Engineer: An arginine stands out at this site, a long, positively charged side chain one helical turn from an aspartate. The target is a bacterial transcriptional regulator of the ArsR family, and the binder is a nanobody, numbered sequentially rather than by an antibody scheme.

Target sequence: MTATQALDNTMMALADPTRRAILQKLGLGEARVTELAAPFDMSLNAVSKHIRVLERAKLVKRRRAGREHFLTLNPKPLDAAAFWIDTQRALWNRRLDKLERALLEDDED

Starting nanobody: EVQLVESGGGLVQTGDSLRLSCAASGSIFGTLYMAWFRQAPGKQRELVARVNSNGDTEYADFAKVRFTISRDTAKQTVYLQMSSLRPEDTAVYYCAVFGLLGDYWGQGTQVTVSS

What surrounds that arginine?

Analyst: It is the target's R89, on a mostly helical surface that mixes charged residues such as D79 and D86 with leucines and alanines. Every structure and outcome here is a computed prediction, not an experimental measurement. The starting nanobody has no reliably predicted position on the target.

Engineer: What does G102T, in the binder's CDR3, do?

Analyst: It ranks worse than the start. Threonine adds a branched side chain and restricts the backbone, but neither version docks convincingly, so contacts offer no explanation.

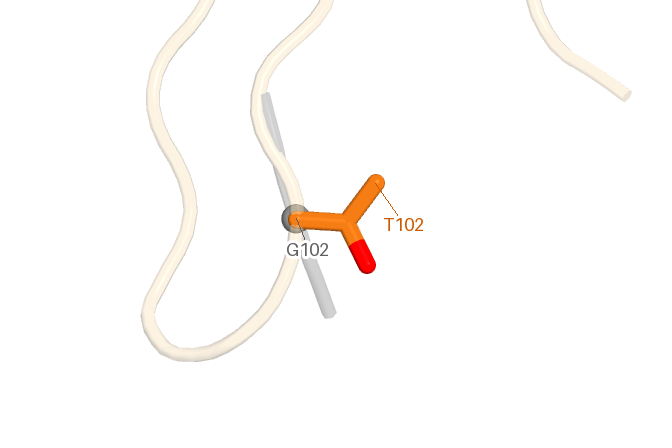
G102T, with the old binder laid onto the new pose and no target residue near enough to draw; close-ups show old side chains in gray, new ones in orange and target residues in blue. These views use one predicted model apiece and draw its polar contacts as dashes; only those that persist from model to model count as bonds in the text.

Engineer: What about Y33A in CDR1 with L101I and Y104G in CDR3?

Analyst: That variant also ranks worse. It removes two aromatic rings and reshapes a leucine, and its placement remains uncertain. No single replacement can be blamed.

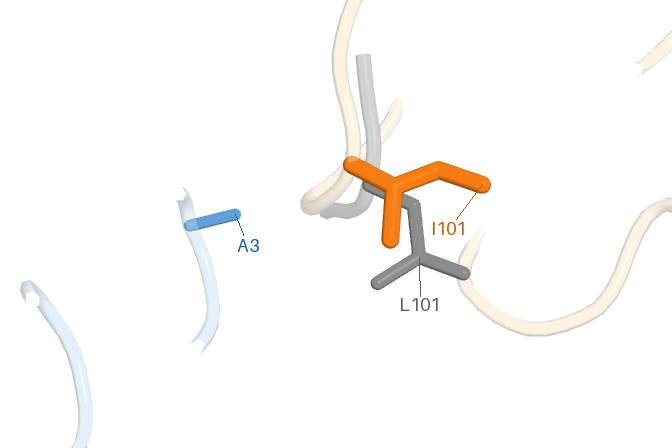
L101I near the target's A3, with the old binder laid onto the new pose.

Engineer: And N52L, in CDR2?

Analyst: It ranks worse. Exchanging a polar amide for a hydrophobic side chain of similar size leaves the nanobody without a dependable pose.

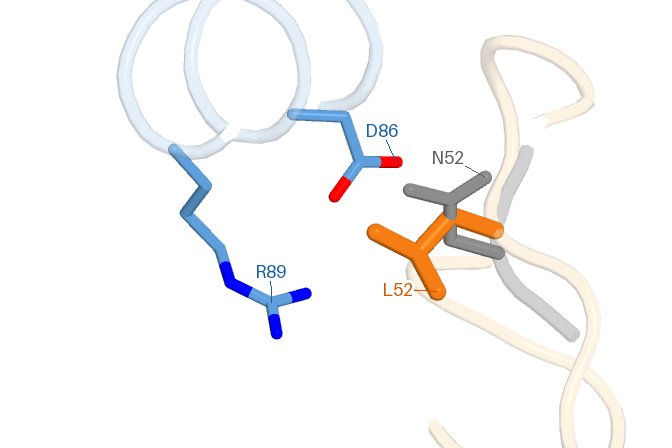
N52L with the target's D86 and R89.

Engineer: How does L101F fare in CDR3?

Analyst: Worse than the start, which remains the working design. The larger, aromatic side chain yields no trustworthy interface from which to read a reason.

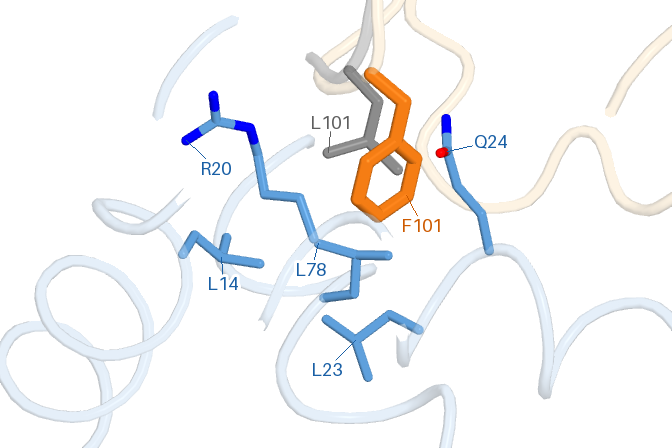
L101F with the target's L14, R20, L23, Q24 and L78, the old binder laid onto the new pose.

Engineer: What happens with N52F in CDR2?

Analyst: It ranks better and becomes the working design. A credible pose appears, with the binder's F52 lying against the target's D86 and R89. A flat ring can rest along an arginine's carbon chain and interact with its positive charge, which may be what asparagine and leucine fail to supply.

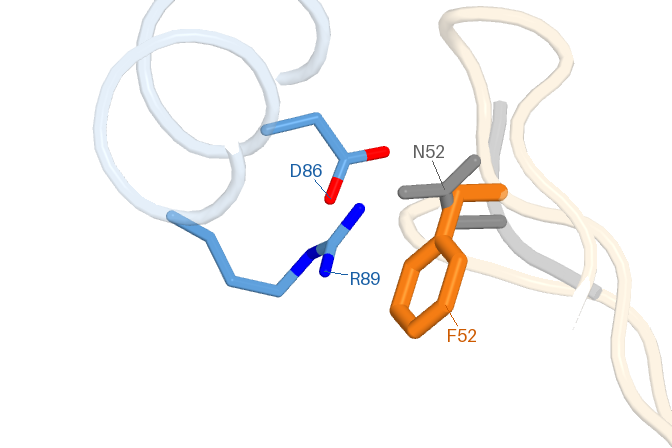
N52F with the target's D86 and R89.

Engineer: What comes of D103S in CDR3?

Analyst: It ranks far worse, and the pose becomes uncertain. The binder's D103 has no consistent contact with the target, so the interface doesn't explain this. The aspartate may help hold the loop in shape.

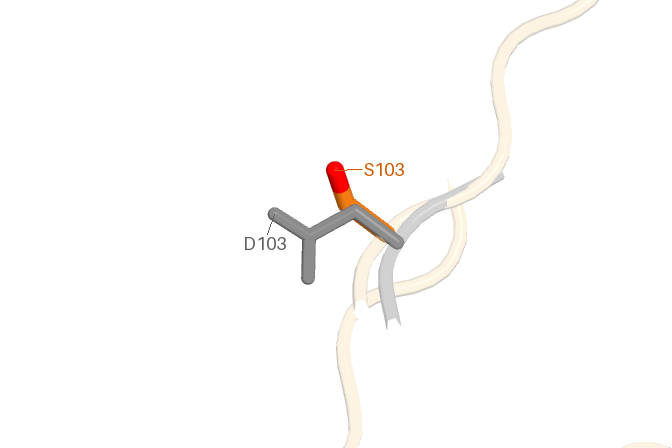
D103S laid onto the earlier design's pose, with no target residue near enough to draw.

Engineer: And G102S, next door?

Analyst: Far worse as well. The binder's G102 only grazes the target's Q24, yet serine leaves no reliable docking. Since threonine also ranks worse here, the loop may need glycine's backbone freedom or its lack of bulk.

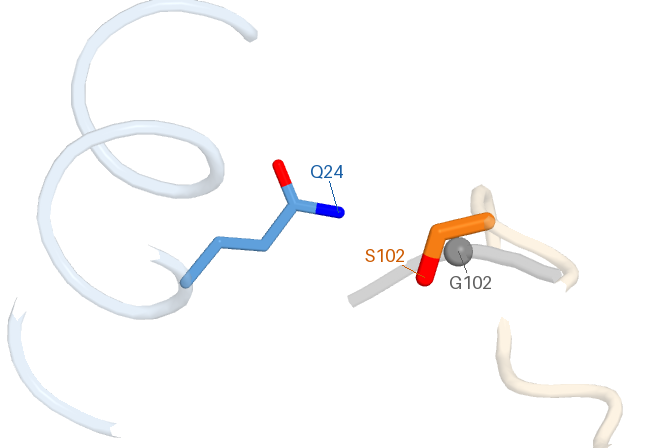
G102S near the target's Q24, laid onto the earlier design's pose.

Engineer: How does L32F do in CDR1?

Analyst: The variant ranks far worse. The binder's L32 nestles against the target's A82 and I85, whereas with phenylalanine the complex is no longer well defined. A rigid ring is probably too bulky for that hydrophobic spot.

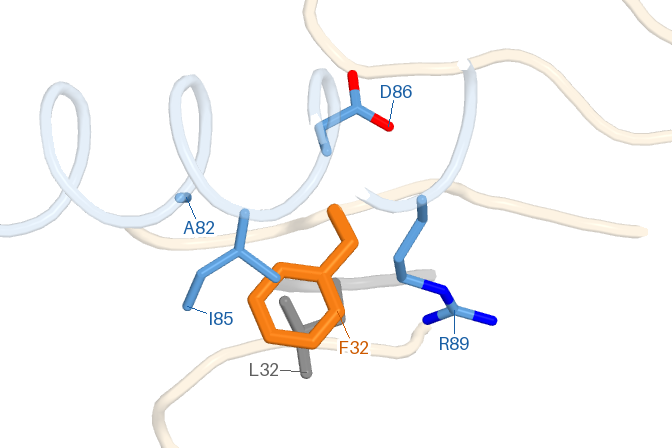
L32F with the target's A82, I85, D86 and R89.

Engineer: What about T31I in CDR1, D56V in CDR2 and F98E in CDR3 together?

Analyst: They rank better, and all three join the working design. The binder's T31 brushes the target's A82, and I31 extends that light contact to D79 and D86. V56 gives up the aspartate's salt bridge with R89 and just skims R89 and A90. Position 98 has no persistent target contact either way. Elsewhere, the binder's F29 gains packing on G27, while its L100 loses L14. Credit can't be divided, but that salt bridge appears dispensable in this combination.

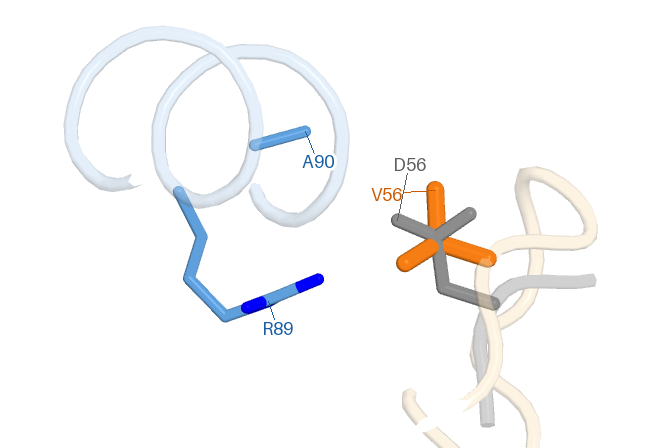
D56V with the target's R89 and A90.

Engineer: What does G30E do in CDR1?

Analyst: It ranks far worse. The backbone of the binder's G30 hydrogen-bonds to the target's D79, and the variant has no secure pose. Glutamate would bring bulk and negative charge beside that aspartate, and either could disrupt the close approach.

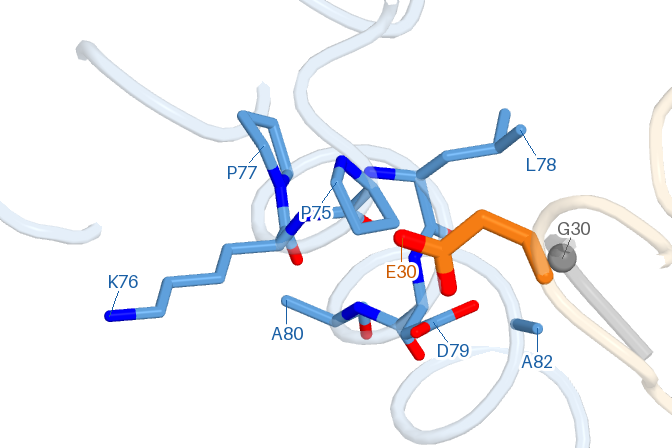
G30E with the target's P75, K76, P77, L78, D79, A80 and A82, laid onto the earlier design's pose.

Engineer: And S53N, N54G and E58Y, in and around CDR2?

Analyst: Together they rank far worse, with no dependable pose. In the working design, S53 hydrogen-bonds to the target's D86 through both side chain and backbone, and to the backbone of A82. The binder's N54 rests on F83 and D86 and bonds to the D86 backbone. Its E58 forms a salt bridge with R89 and a hydrogen bond with N93. The replacements disturb this whole polar network, so their separate effects are unclear.

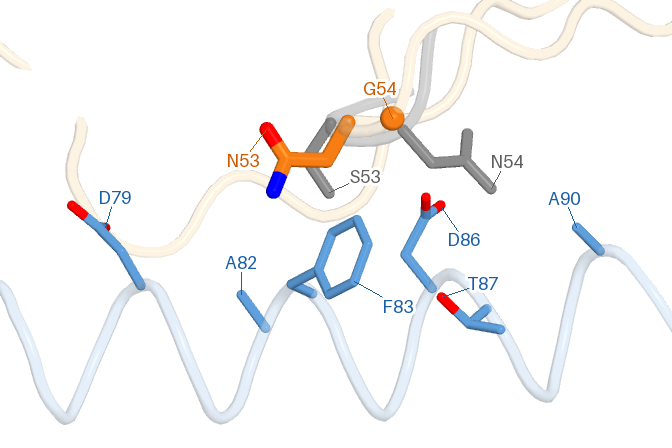
S53N and N54G with the target's D79, A82, F83, D86, T87 and A90.

Engineer: Where does F52Y land?

Analyst: It ranks about level, and the working design keeps phenylalanine. Tyrosine lies against the target's D86 and R89 in the same way, although the binder's E58 loses its salt bridge with R89. The shared ring seems to matter, with no net gain from the hydroxyl.

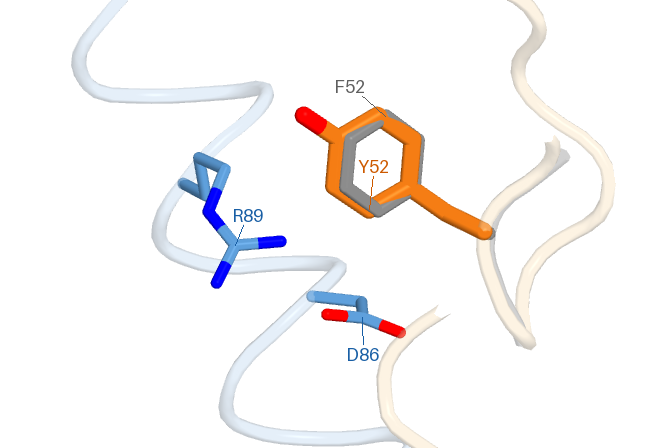
F52Y with the target's D86 and R89.

Engineer: How about S53H?

Analyst: That one ranks far worse. Serine's hydrogen bonds to the target's A82 and D86 give way to an uncertain pose. Histidine can form hydrogen bonds too, but its ring probably cannot fit so close to the helix.

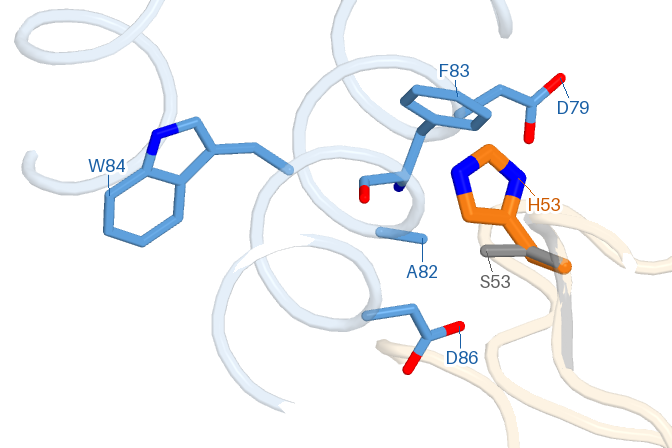
S53H with the target's D79, A82, F83, W84 and D86, laid onto the earlier design's pose.

Engineer: What does F52N do, restoring the original residue?

Analyst: It ranks far worse. Without the ring against the target's D86 and R89, the nanobody can no longer be placed reliably. The other replacements carried forward don't compensate for it.

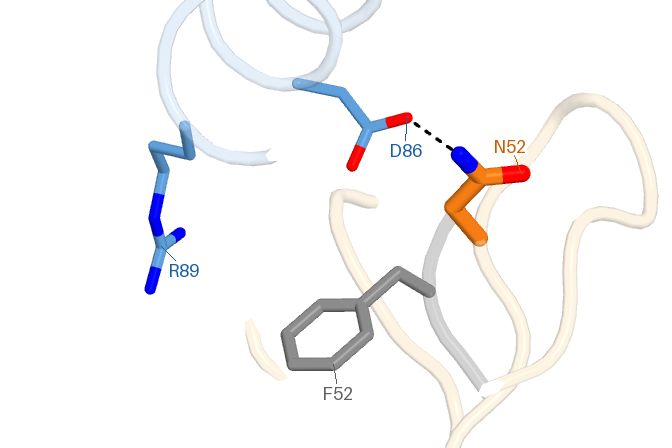
F52N with the target's D86 and R89.

Engineer: And L100F in CDR3?

Analyst: Far worse than the working design. The binder's L100 sits against the target's L78, A81 and A82, and phenylalanine keeps those neighbors while adding L14 and I85. The contacts alone don't account for the drop. The ring may crowd the patch or strain the loop, so touching more of the target need not mean stronger predicted binding.

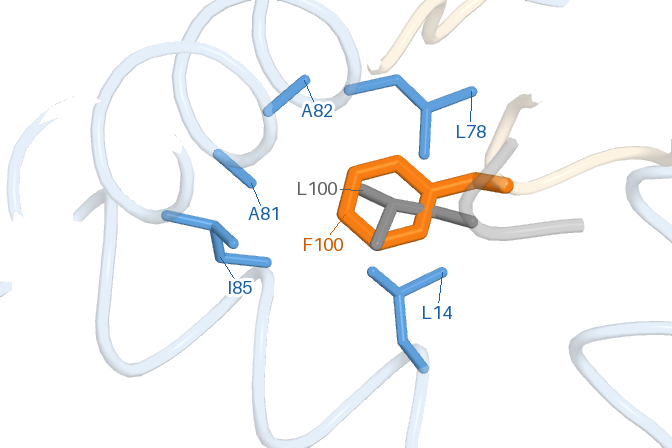
L100F with the target's L14, L78, A81, A82 and I85.

Engineer: What does S53N do by itself?

Analyst: It ranks far worse. The binder's backbone still hydrogen-bonds to the target's D86, but serine's side-chain bond to D86 and its bond to A82 disappear. The binder's N54 also loses its packing on F83 and D86 and its hydrogen bond. As with histidine, extra size probably displaces the loop. This replacement could suffice to explain the earlier combination's result, leaving N54G and E58Y unresolved.

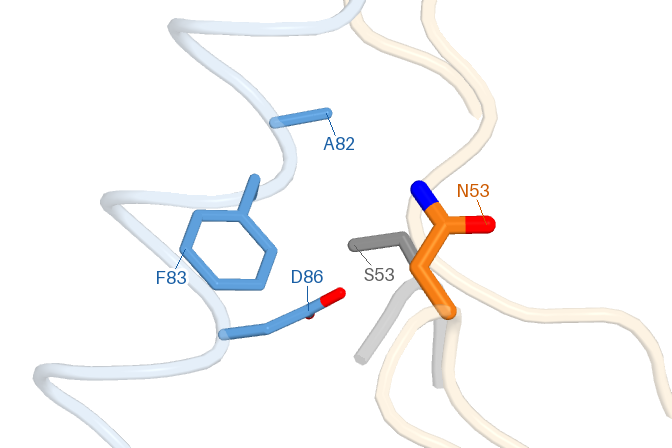
S53N with the target's A82, F83 and D86.

Engineer: How does F52W compare?

Analyst: Tryptophan ranks far worse. Phenylalanine's packing on the target's D86 and R89 is replaced by an unsettled pose. Being aromatic is apparently not enough, and the fused rings may exceed the space that phenylalanine and tyrosine fit.

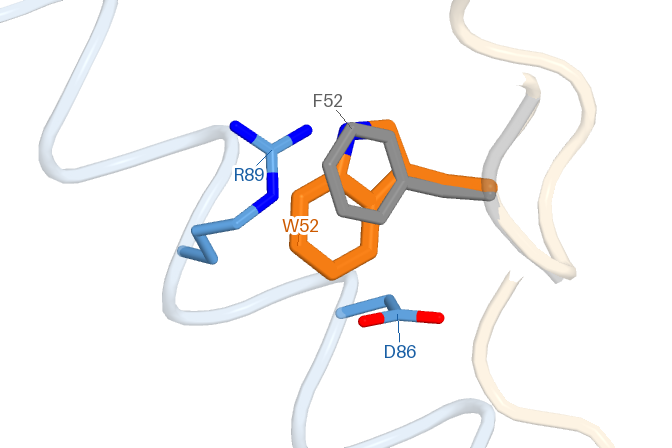
F52W with the target's D86 and R89, laid onto the earlier design's pose.

Engineer: What about F29Y in CDR1 with L100R and L101Y in CDR3?

Analyst: The combination ranks far worse and has no credible pose. In the working design, F29 lies on the target's G27, L73 and P75, and L100 on L78, A81 and A82. The binder's L101 meets L23 and L78, and its backbone hydrogen-bonds to Q24. All three replacements add polarity against a largely hydrophobic surface, including a full charge at 100, but this variant can't separate them.

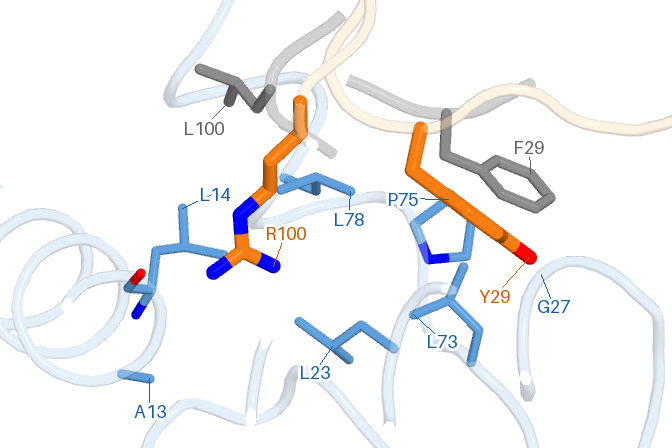
L100R and F29Y with the target's A13, L14, L23, G27, L73, P75 and L78, laid onto the earlier design's pose.

Engineer: And F29Y alone?

Analyst: It ranks better and is carried forward. Tyrosine stays on the target's L73 and P75 but no longer packs on G27. The binder's R50 also comes close to the target's R89, a normally unfavorable pairing of like charges, so the contacts don't explain the gain. The result does point to L100R, L101Y or both as the trouble in the previous variant.

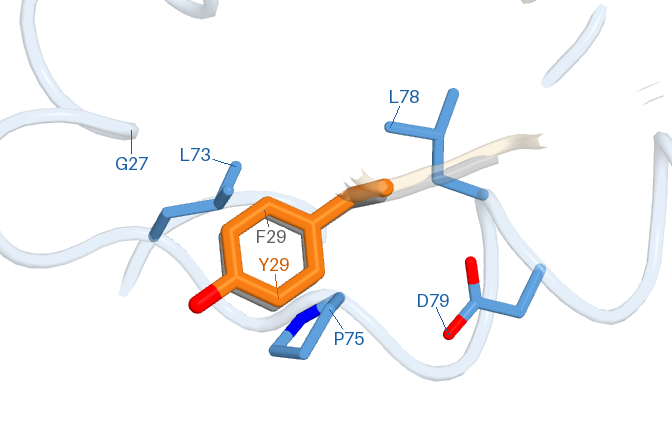
F29Y with the target's G27, L73, P75, L78 and D79.

Engineer: Which design is best overall?

Analyst: This one, carrying F29Y, T31I, N52F, D56V and F98E. It ranks far better than the start, though its predicted interface is only moderately certain and real binding is unknown.

Final nanobody: EVQLVESGGGLVQTGDSLRLSCAASGSIYGILYMAWFRQAPGKQRELVARVFSNGVTEYADFAKVRFTISRDTAKQTVYLQMSSLRPEDTAVYYCAVEGLLGDYWGQGTQVTVSS

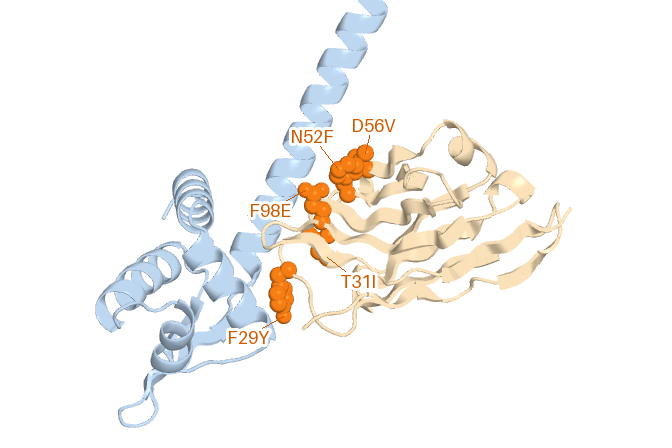
The whole final complex, with the target in pale blue, the binder in pale orange and side chains that differ from the start as orange spheres.

Engineer: So what does this target want from a binder?

Analyst: The predictions favor a single aromatic ring, phenylalanine or tyrosine, at binder position 52 against the target's D86 and R89. Beside it, they favor a small serine at 53 hydrogen-bonding to D86. The binder's N54 adds contact with F83 and D86, and its E58 pairs with R89, though neither is varied alone.

On the hydrophobic surface, they favor leucine at binder position 32 against A82 and I85, at 100 against L78, A81 and A82, and, with less direct evidence, at 101 against L23 and L78. Tyrosine is preferred at 29, over L73 and P75. Glycine suits 30, whose backbone bonds to the target's D79, and CDR3 does best keeping G102 and D103 despite their having little or no contact.

The replacements to avoid are phenylalanine at 32 or 100, larger side chains at 53, an acid at 30, and asparagine, leucine or tryptophan at 52. Across the site, the predictions favor a close fit over added bulk.